Student: The target is a bacterial dienelactone hydrolase, with this sequence: MASVVLFHSVLGLRPVELAAAERMRAAGHSVSVPDLFAGAVADTVDRGMELVEEIGWDRICERAKAALSGLPAATVLAGFSMGCGVVASVWPERPETPGVLLLHAPADIPSGMDITGRRAQLHVGERDDLWPAEDLRRWQMAAELAGMAAELFIYPGAGHFYTDPSLPDHHRLATEETWARALRFLGEV

The binder is a nanobody that starts as: QVQLVETGGGLVQAGGSLRLSCAASGSISSLAYMGWFRQAPGKEREFVATIRLSDGTTYYADSVKGRFTISRDNGKNMVYLQMHSLKPEDTAIYYCAASPFLFPRHVRFVNYWGQGTQVTVSS

Backbone model:
Amino acid sequence: MASVVLFHSVLGLRPVELAAAERMRAAGHSVSVPDLFAGAVADTVDRGMELVEEIGWDRICERAKAALSGLPAATVLAGFSMGCGVVASVWPERPETPGVLLLHAPADIPSGMDITGRRAQLHVGERDDLWPAEDLRRWQMAAELAGMAAELFIYPGAGHFYTDPSLPDHHRLATEETWARALRFLGEV
Amino acid sequence: QVQLVETGGGLVQAGGSLRLSCAASGSISSLAYMGWFRQAPGKEREFVATIRLSDGTTYYADSVKGRFTISRDNGKNMVYLQMHSLKPEDTAIYYCAASPFLFPRHVRFVNYWGQGTQVTVSS
């Protein structure tokens, strides 16, 4: 039983995030899925980036912090794509988080606090040109040097938004493997 | 609300060196990455180098590894691109780029752009 906060992608809070939360709740976890865009959604990354500029990144992070203020100190921080940037932003203020669950992008490893023994799990598609394998391995090395137990999974044939059945990137088998591993991770933190 | 101003471009002979600077101002406390892209005539804007502002981790395009060095001065909100062993194919407009949340290896994930500075490498 874990407490989880799940931050949505640059496309806004959409059915893929809600379905992920339901998978986690079905496994017995408590999941908060804050709407950082206050109801706005995008069907393209370009439009999503415009929403980020219109709302302002500081406002997005303030909303994330507000959502966290009512949650247990030991809440797992999870994110999809842009949501991993939100994880990176709030993580330095959450030293008791048992771990981070990252889909489609890594999150910067905080400096200046003791994260020895914390856990990380990162899931990225092989065909995601944002994240060459070299960069992901450097992230994993940085996490391990900081004393974390960090898992990195790269899925052959999968693109950036491979977990989203509404998008062309969707990759069914990679998605099934992702959630099997993510649910196991949440059970062990 | 972030302004990026590049300086240091110019004309240089092949094999020469040049240093570009980018000054960031405005709402800069939330920036996670700063870096450089370039655009040669008739080509798409392409990634050159980026630096993570929190810890100084650097990333480079394969075409510039070993020749270019990105660095930062967080106290002055400056990022630099030191270019050595310049080739005519390095001729381009160089743009400073910044993002609050994603590693800006691709133009579509860059939130803020400078106006660009011309680098011309003569053979």
């Amino acid at each position: 039983m874990a407490s989880v906060v799940l931050f949505h992608s640059v496309l806004g809070l959409r059915p893929v995030e809600l379905a992920a939360a339901e998978r986690m709740r079905a496994a017995g976890h408590s999941v908060s899925v804050p709407d950082l865009f206050a109801g706005a959604v995008a069907d393209t990354v370009d439009r999503g980036m415009e929403l980020v500029e219109e709302i302002g990144w500081d406002r997005i992070c303030e909303r994330a912090k507000a959502a966290l203020s009512g949650l247990p100190a030991a809440t797992v921080l999870a994110g999809f794509s842009m949501g991993c940037g939100v994880v990176a932003s709030v993580w330095p203020e959450r030293p008791e988080t048992p771990g981070v669950l990252l889909l489609h992008a890594p999150a910067d490893i905080p400096s200046g606090m003791d994260i020895t023994g914390r856990r990380a799990q990162l899931h990225v598609g092989e065909r995601d040109d944002l994240w060459p394998a070299e960069d992901l391995r450097r992230w994993q090395m940085a996490a391990e040097l900081a004393g974390m137990a960090a898992e990195l999974f790269i899925y052959p044939g999968a693109g950036h938004f491979y977990t989203d059945p509404s998008l062309p990137d969707h990759h069914r088998l990679a998605t099934e493997e992702t959630w099997a591993r993510a649910l196991r991770f949440l059970g062990e933190v | 609300q972030v302004q990026l101003v590049e300086t240091g471009g110019g004309l240089v002979q092949a094999g020469g060196s040049l240093r570009l600077s980018c000054a960031a101002s405005g709402s800069i406390s939330s920036l996670a990455y700063m870096g450089w892209f370039r655009q040669a005539p008739g080509k798409e804007r392409e990634f050159v180098a980026t630096i993570r502002l929190s810890d100084g981790t650097t990333y480079y395009a394969d075409s510039v590894k070993g020749r270019f060095t990105i660095s930062r001065d967080n106290g002055k909100n400056m990022v630099y691109l030191q270019m050595h062993s310049l080739k005519p194919e390095d001729t381009a407009i160089y743009y400073c780029a910044a993002s609050p949340f994603l590693f800006p290896r691709h133009v579509r994930f860059v939130n803020y752009w400078g106006q660009g500075t011309q680098v011309t490498v003569s053979s």

Where do they meet?

Tutor: Every structure and outcome here is a computational prediction, not an assay result. Numbering runs sequentially along each chain. The binder's CDR3 loop lies across a hydrophobic surface that includes target Val45, Met49, Trp57, Met82, Leu130 and Trp131. Around it, basic binder residues pair with target Asp46, Asp108, Glu134 and Asp135. Each variant is made from the best design so far and compared with it, and only improvements are kept.

Student: What do Y33L, S54R and R105M do together?

Tutor: They are predicted to be very damaging. Binder Tyr33 in CDR1 and Ser54 in CDR2 only graze target Asp108, while Arg105 in CDR3 rests on target Pro132 and forms a salt bridge with Asp135. Losing that charge pair may matter, but the variant cannot be placed reliably, so the cause stays open.

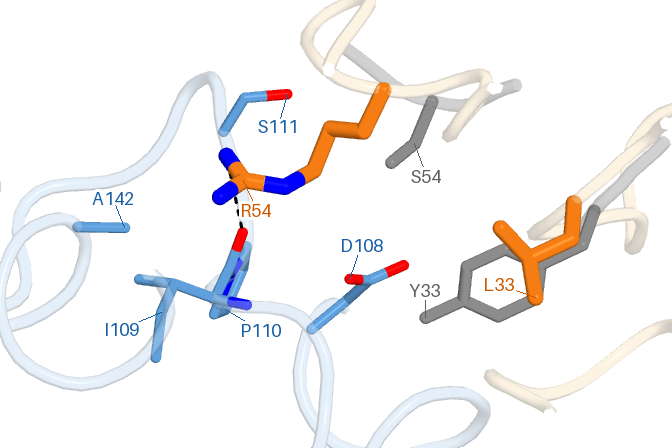
S54R and Y33L near target Asp108, Pro110 and Ser111, with old side chains gray, new ones orange and target residues blue. These views use one predicted model apiece and draw its polar contacts as dashes; the description keeps to bonds found in a majority of the models.

Student: And F103V alone?

Tutor: It is predicted to be tolerated, without gain. In CDR3, Phe103 lies against target Trp131. Valine meets target Leu130 instead, and binder Leu102 takes up the tryptophan contact, which may compensate.

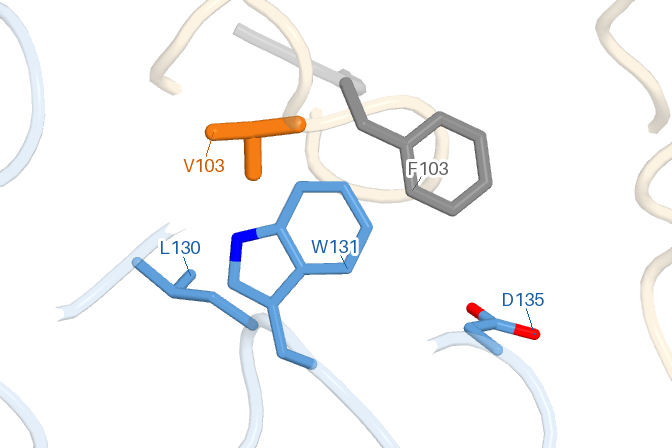
F103V beside target Leu130, Trp131 and Asp135.

Student: How about Y33R, R52I, F101W and R105M?

Tutor: Computed binding goes down sharply. Binder Arg33 gains a salt bridge to target Asp135, but replacing Arg52 in CDR2 and Arg105 removes their bridges to target Asp108 and Asp135. In CDR3, Trp101 keeps the phenylalanine's contacts with target Met49, Trp57 and Met82 but loses Val52, and the nanobody shifts. No single mutation can be blamed.

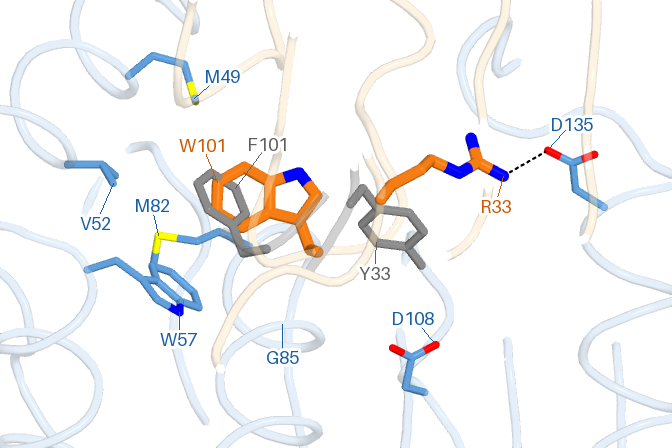
F101W and Y33R with target Met49, Trp57, Met82, Asp108 and Asp135.

Student: What happens with F109W?

Tutor: This mutation is predicted to improve binding, and it is carried forward. Phe109 in CDR3 touches target Val45 and Leu130. Tryptophan keeps both and also reaches target Val10, His160 and Phe161, so its larger ring system probably fills hydrophobic space that phenylalanine leaves empty. Binder Arg105 also settles against target Leu130.

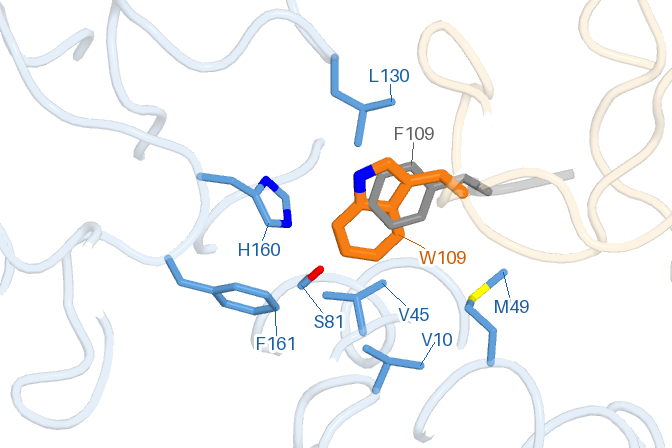
F109W among target Val10, Val45, Leu130, His160 and Phe161.

Student: What about F101W, R105K and R108P?

Tutor: That variant ranks far lower. Binder Trp101 trades target Met49 and Val52 for Ser81 and Gly85. Lys105, though still positive, does not keep the bridge to target Asp135, and Pro108, also in CDR3, only brushes target Val45, where arginine rests. Binder Thr58 and Lys65 lose their links to target Arg138 and Glu134 as well. Any of the three mutations could contribute.

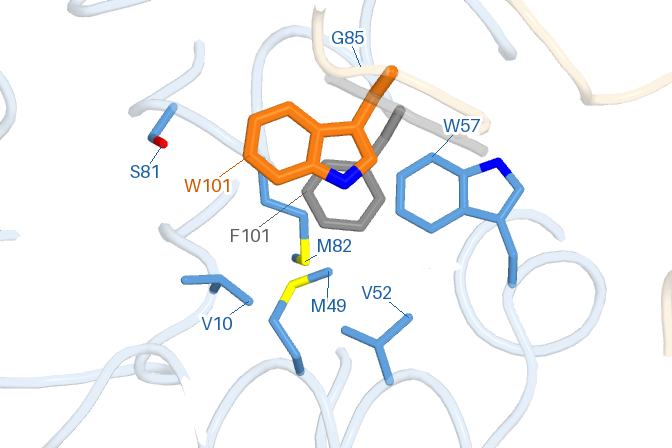
F101W near target Met49, Trp57, Ser81, Met82 and Gly85.

Student: And F101D by itself?

Tutor: It is expected to reduce affinity greatly. Binder Phe101 sits among target Met49, Val52, Trp57 and Met82, and with aspartate no dependable binding arrangement emerges. A small charged group probably cannot replace the ring's packing, and is costly to strip of water in so oily a pocket.

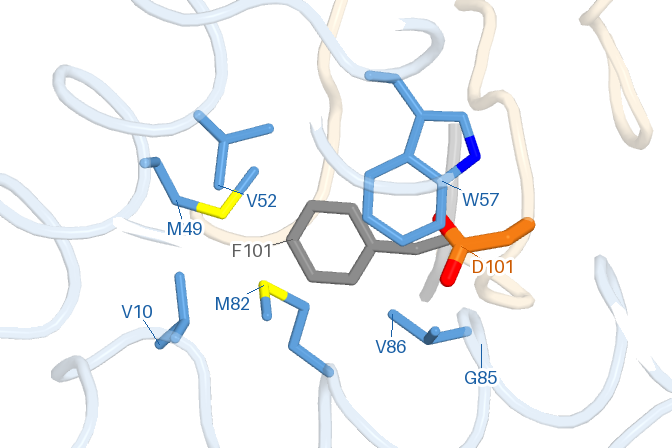
F101D among target Met49, Val52, Trp57 and Met82.

Student: How do Y59W, F103M, R105F and W109Y fare?

Tutor: Together they are predicted to impair binding severely. Trp59 in CDR2 adds a hydrogen bond to target Asp135, and binder Met103 stays on target Trp131. However, binder Phe105 cannot form the salt bridge, and Tyr109 retains only target Leu130 from the tryptophan's pocket. Those losses plausibly outweigh the gains.

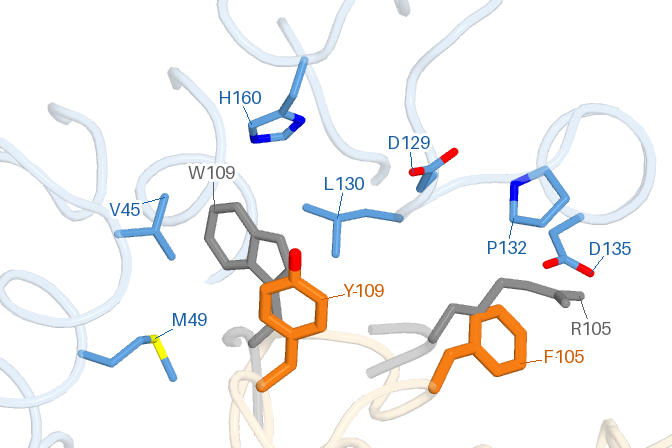
W109Y and R105F with target Val45, Leu130, Pro132, Asp135 and His160.

Student: What of S30V, R52M, Y59L and F103L?

Tutor: Computed binding drops a long way. Val30 in CDR1 gains packing against target Trp57, and the two leucines keep their predecessors' partners, target Asp135 and Trp131. But binder Met52 gives up the bridge to target Asp108, and binder Ser54, Thr58 and Lys65 lose polar contacts too. Hydrophobic side chains seem a poor exchange for that polar network.

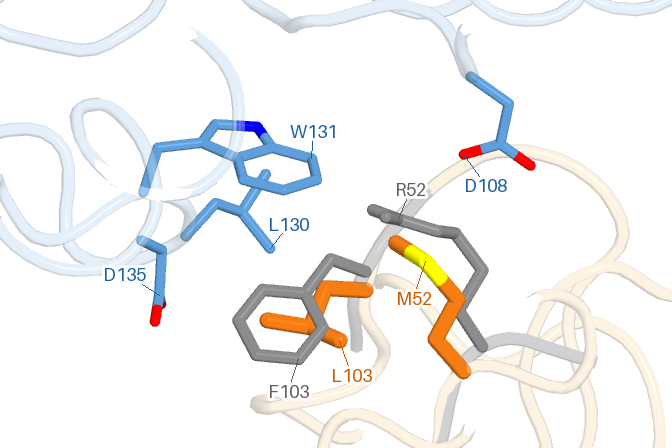
F103L and R52M with target Asp108, Leu130, Trp131 and Asp135.

Student: What do A32K, L102F and H106N do?

Tutor: They are predicted to be advantageous, and all three are kept. In CDR1, Lys32 reaches target Asp108 for a salt bridge, where alanine has no lasting contact. In CDR3, Phe102 fits against target Ser81, Met82, Ala105, Leu130 and Trp131, which leucine at most skims, and Asn106 turns histidine's glancing contact with target Asp129 into a hydrogen bond. Each looks useful, but their shares cannot be separated.

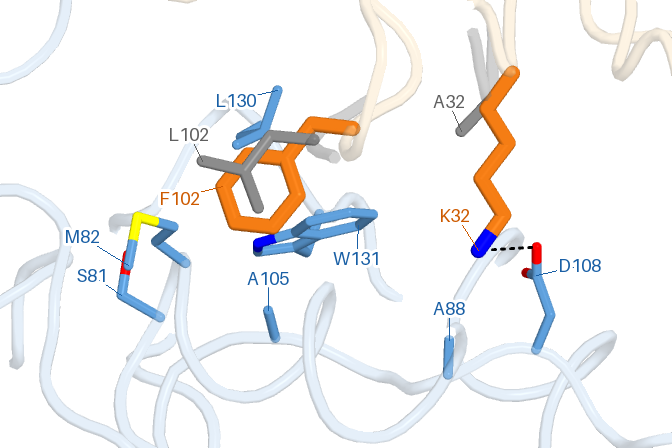
L102F and A32K with target Ser81, Met82, Ala105, Asp108 and Trp131.

Student: And F103L on its own?

Tutor: Computed binding is about unchanged, so Phe103 stays. Leucine holds on to target Trp131 while losing Asp135. Together with the valine variant, this suggests that the position does not need an aromatic ring.

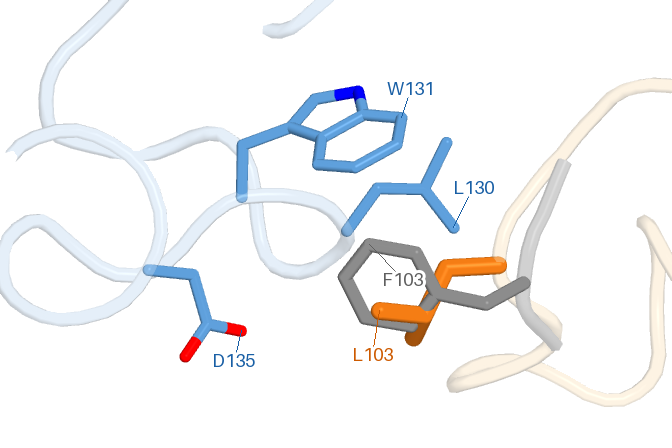
F103L beside target Leu130, Trp131 and Asp135.

Student: How about R52N, Y59W, F101L and R108W?

Tutor: This set is expected to reduce affinity substantially. Binder Asn52 loses the bridge to target Asp108, Leu101 loses target Met49, and Trp59 swaps packing for a hydrogen bond to target Asp135. Binder Trp108 spreads onto target Leu130, His160 and Phe161, while binder Trp109 leaves target Val45. The neighboring tryptophans may be competing for one surface.

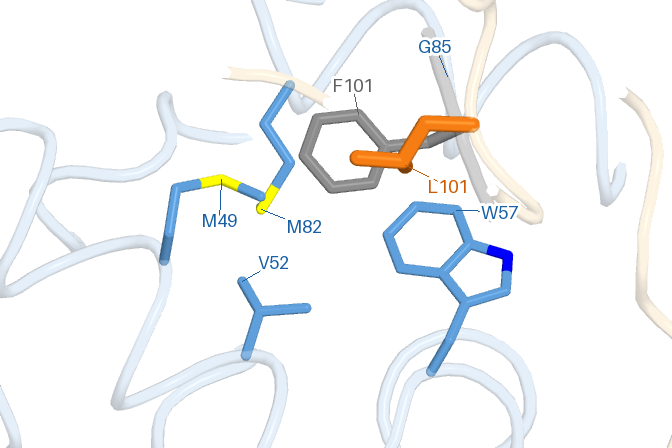
F101L among target Met49, Val52, Trp57 and Met82.

Student: What happens with I28T, P104G and N111L?

Tutor: The variant ranks lower. Position 28 in CDR1 has no stable contact either way, and Gly104 in CDR3 just grazes target Leu130. Further along CDR3, Leu111 meets target Met49, Val52 and Glu53 more fully than asparagine does, but binder Phe101 loses target Met82 and Phe102 loses target Ser81. The new packing may come at the expense of those rings.

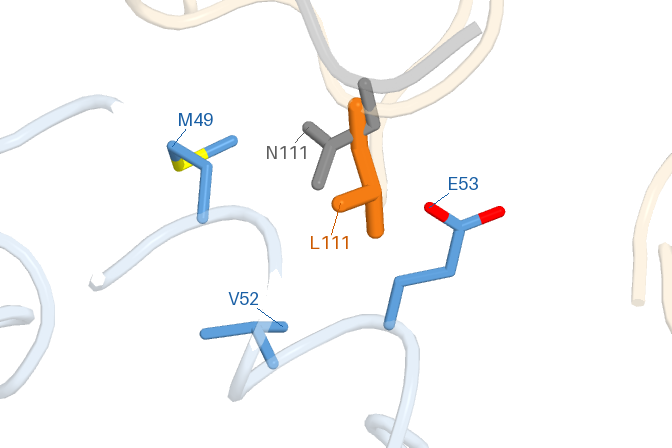
N111L beside target Met49, Val52 and Glu53.

Student: And F102S, F103L and N111L?

Tutor: These are predicted to impair binding. Binder Leu111 makes the same new contacts and Leu103 stays on target Trp131, but Ser102 keeps none of the phenylalanine's packing. A small polar side chain probably leaves that pocket empty, although N111L could also contribute.

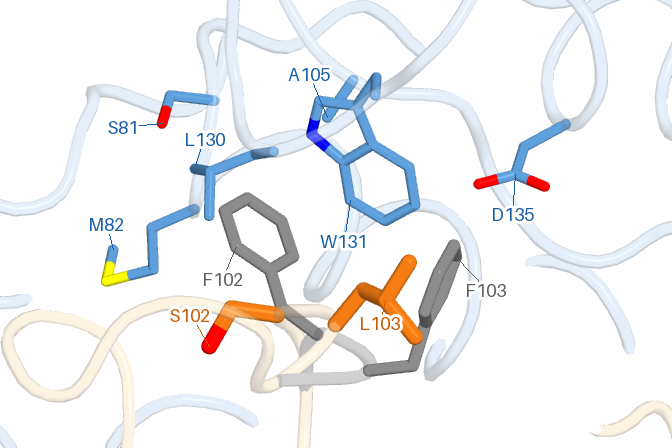
F102S and F103L with target Met82, Ala105, Leu130 and Trp131.

Student: What about I28T, P100F, P104G and V107P?

Tutor: Computed binding goes up, making this the best design so far. In CDR3, Phe100 keeps proline's contact with target Trp57 and adds Val52, extending the hydrophobic cover. Binder Thr28 and Pro107 make no lasting contact, and Gly104 hardly any, though the glycine and proline could reshape CDR3. Binder Gln1 and Ser30 gain hydrogen bonds to target Glu53 and Asp58. No mutation is isolated here, but seeing I28T and P104G in an improved variant casts some suspicion on N111L earlier.

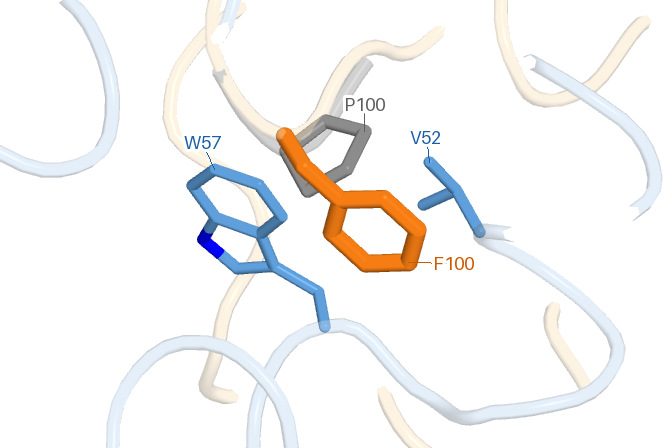
P100F beside target Val52 and Trp57.

Student: What does R52Y do alone?

Tutor: It is predicted to be damaging. Tyrosine still lies against target Asp108 but cannot form arginine's salt bridge. As the only mutation, it gives the clearest sign that binder position 52 benefits from positive charge, beyond mere contact.

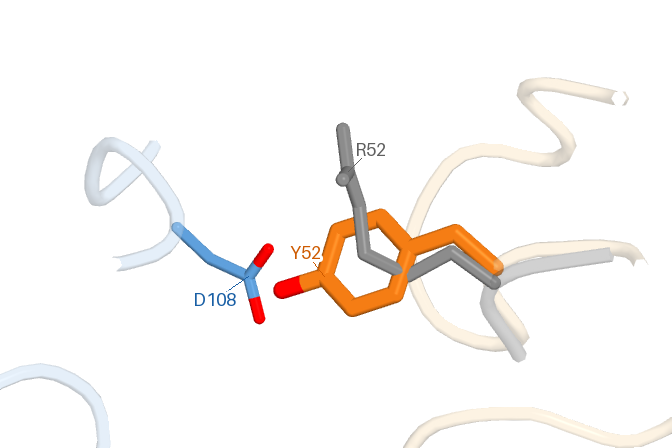
R52Y beside target Asp108.

Student: And F100Y?

Tutor: The variant ranks about the same, so Phe100 remains. Tyrosine keeps target Trp57 and loses Val52, which suggests that either ring serves and that the Val52 contact is not decisive.

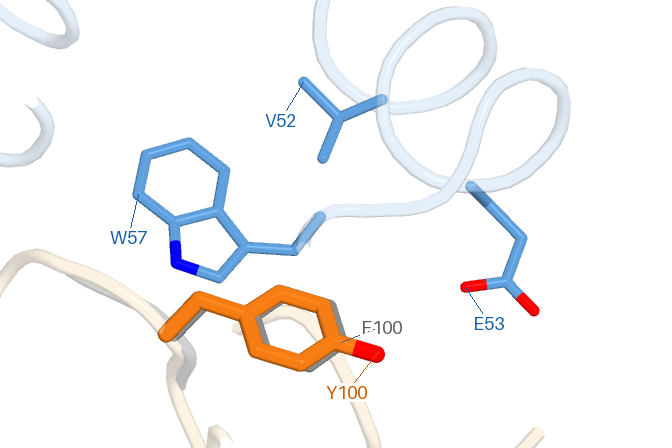
F100Y near target Val52, Glu53 and Trp57.

Student: How do F101L, R108S and N111Q fare?

Tutor: They are expected to reduce affinity sharply. Binder Gln111 gains contact with target Met49 and a hydrogen bond to Glu53, but Leu101 scarcely reaches its pocket, and Ser108 loses the bridge to target Asp46 and most contact with Val45. The nanobody shifts, and binder Ser30 and Tyr33 lose hydrogen bonds. Shortening both side chains may unseat the loop.

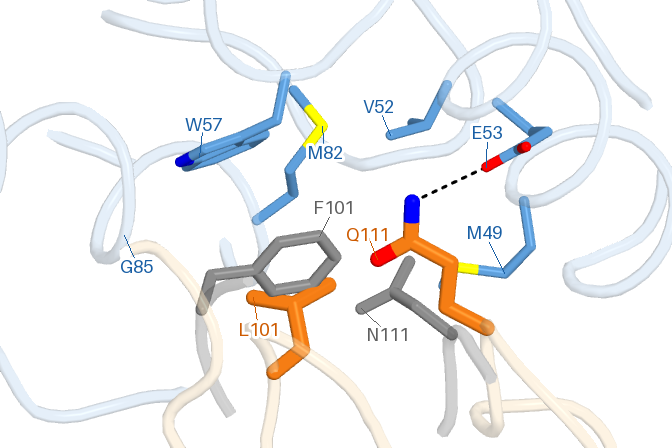
F101L and N111Q with target Met49, Glu53, Trp57 and Met82.

Student: Which design is best overall?

Tutor: The one carrying I28T, A32K, P100F, L102F, P104G, H106N, V107P and F109W. It ranks far higher than the start, and its interface is predicted with confidence. In this model, binder Lys32 hydrogen-bonds to target Ser89 instead of pairing with Asp108. Its sequence is: QVQLVETGGGLVQAGGSLRLSCAASGSTSSLKYMGWFRQAPGKEREFVATIRLSDGTTYYADSVKGRFTISRDNGKNMVYLQMHSLKPEDTAIYYCAASFFFFGRNPRWVNYWGQGTQVTVSS

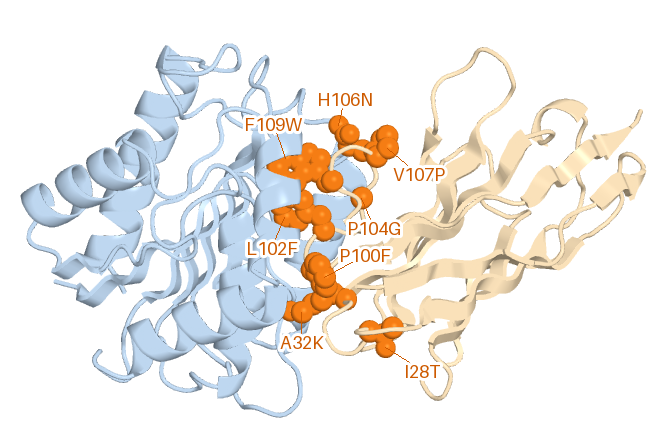
The whole final complex, with the target pale blue, the binder pale orange and side chains that differ from the start as orange spheres.

Student: So what does this target want from a binder?

Tutor: The predictions favor an aromatic CDR3 core. Binder Phe101 sits against target Met49, Trp57 and Met82; Phe102 against target Met82, Leu130 and Trp131; and Trp109 against target Val10, Val45, His160 and Phe161. There is more freedom at binder position 100, which accepts phenylalanine or tyrosine, and at 103, which accepts phenylalanine, leucine or valine.

Around that core, they favor positive or hydrogen-bonding partners for the target's acids: binder Arg52 for Asp108 and, on less direct evidence, binder Arg105 for Asp135, Arg108 for Asp46 and Asn106 for Asp129. They argue against aspartate at binder position 101 and, from combined mutations, against shrinking 101, 102 or 109, enlarging 101 to tryptophan, or trading those arginines for extra hydrophobic contact.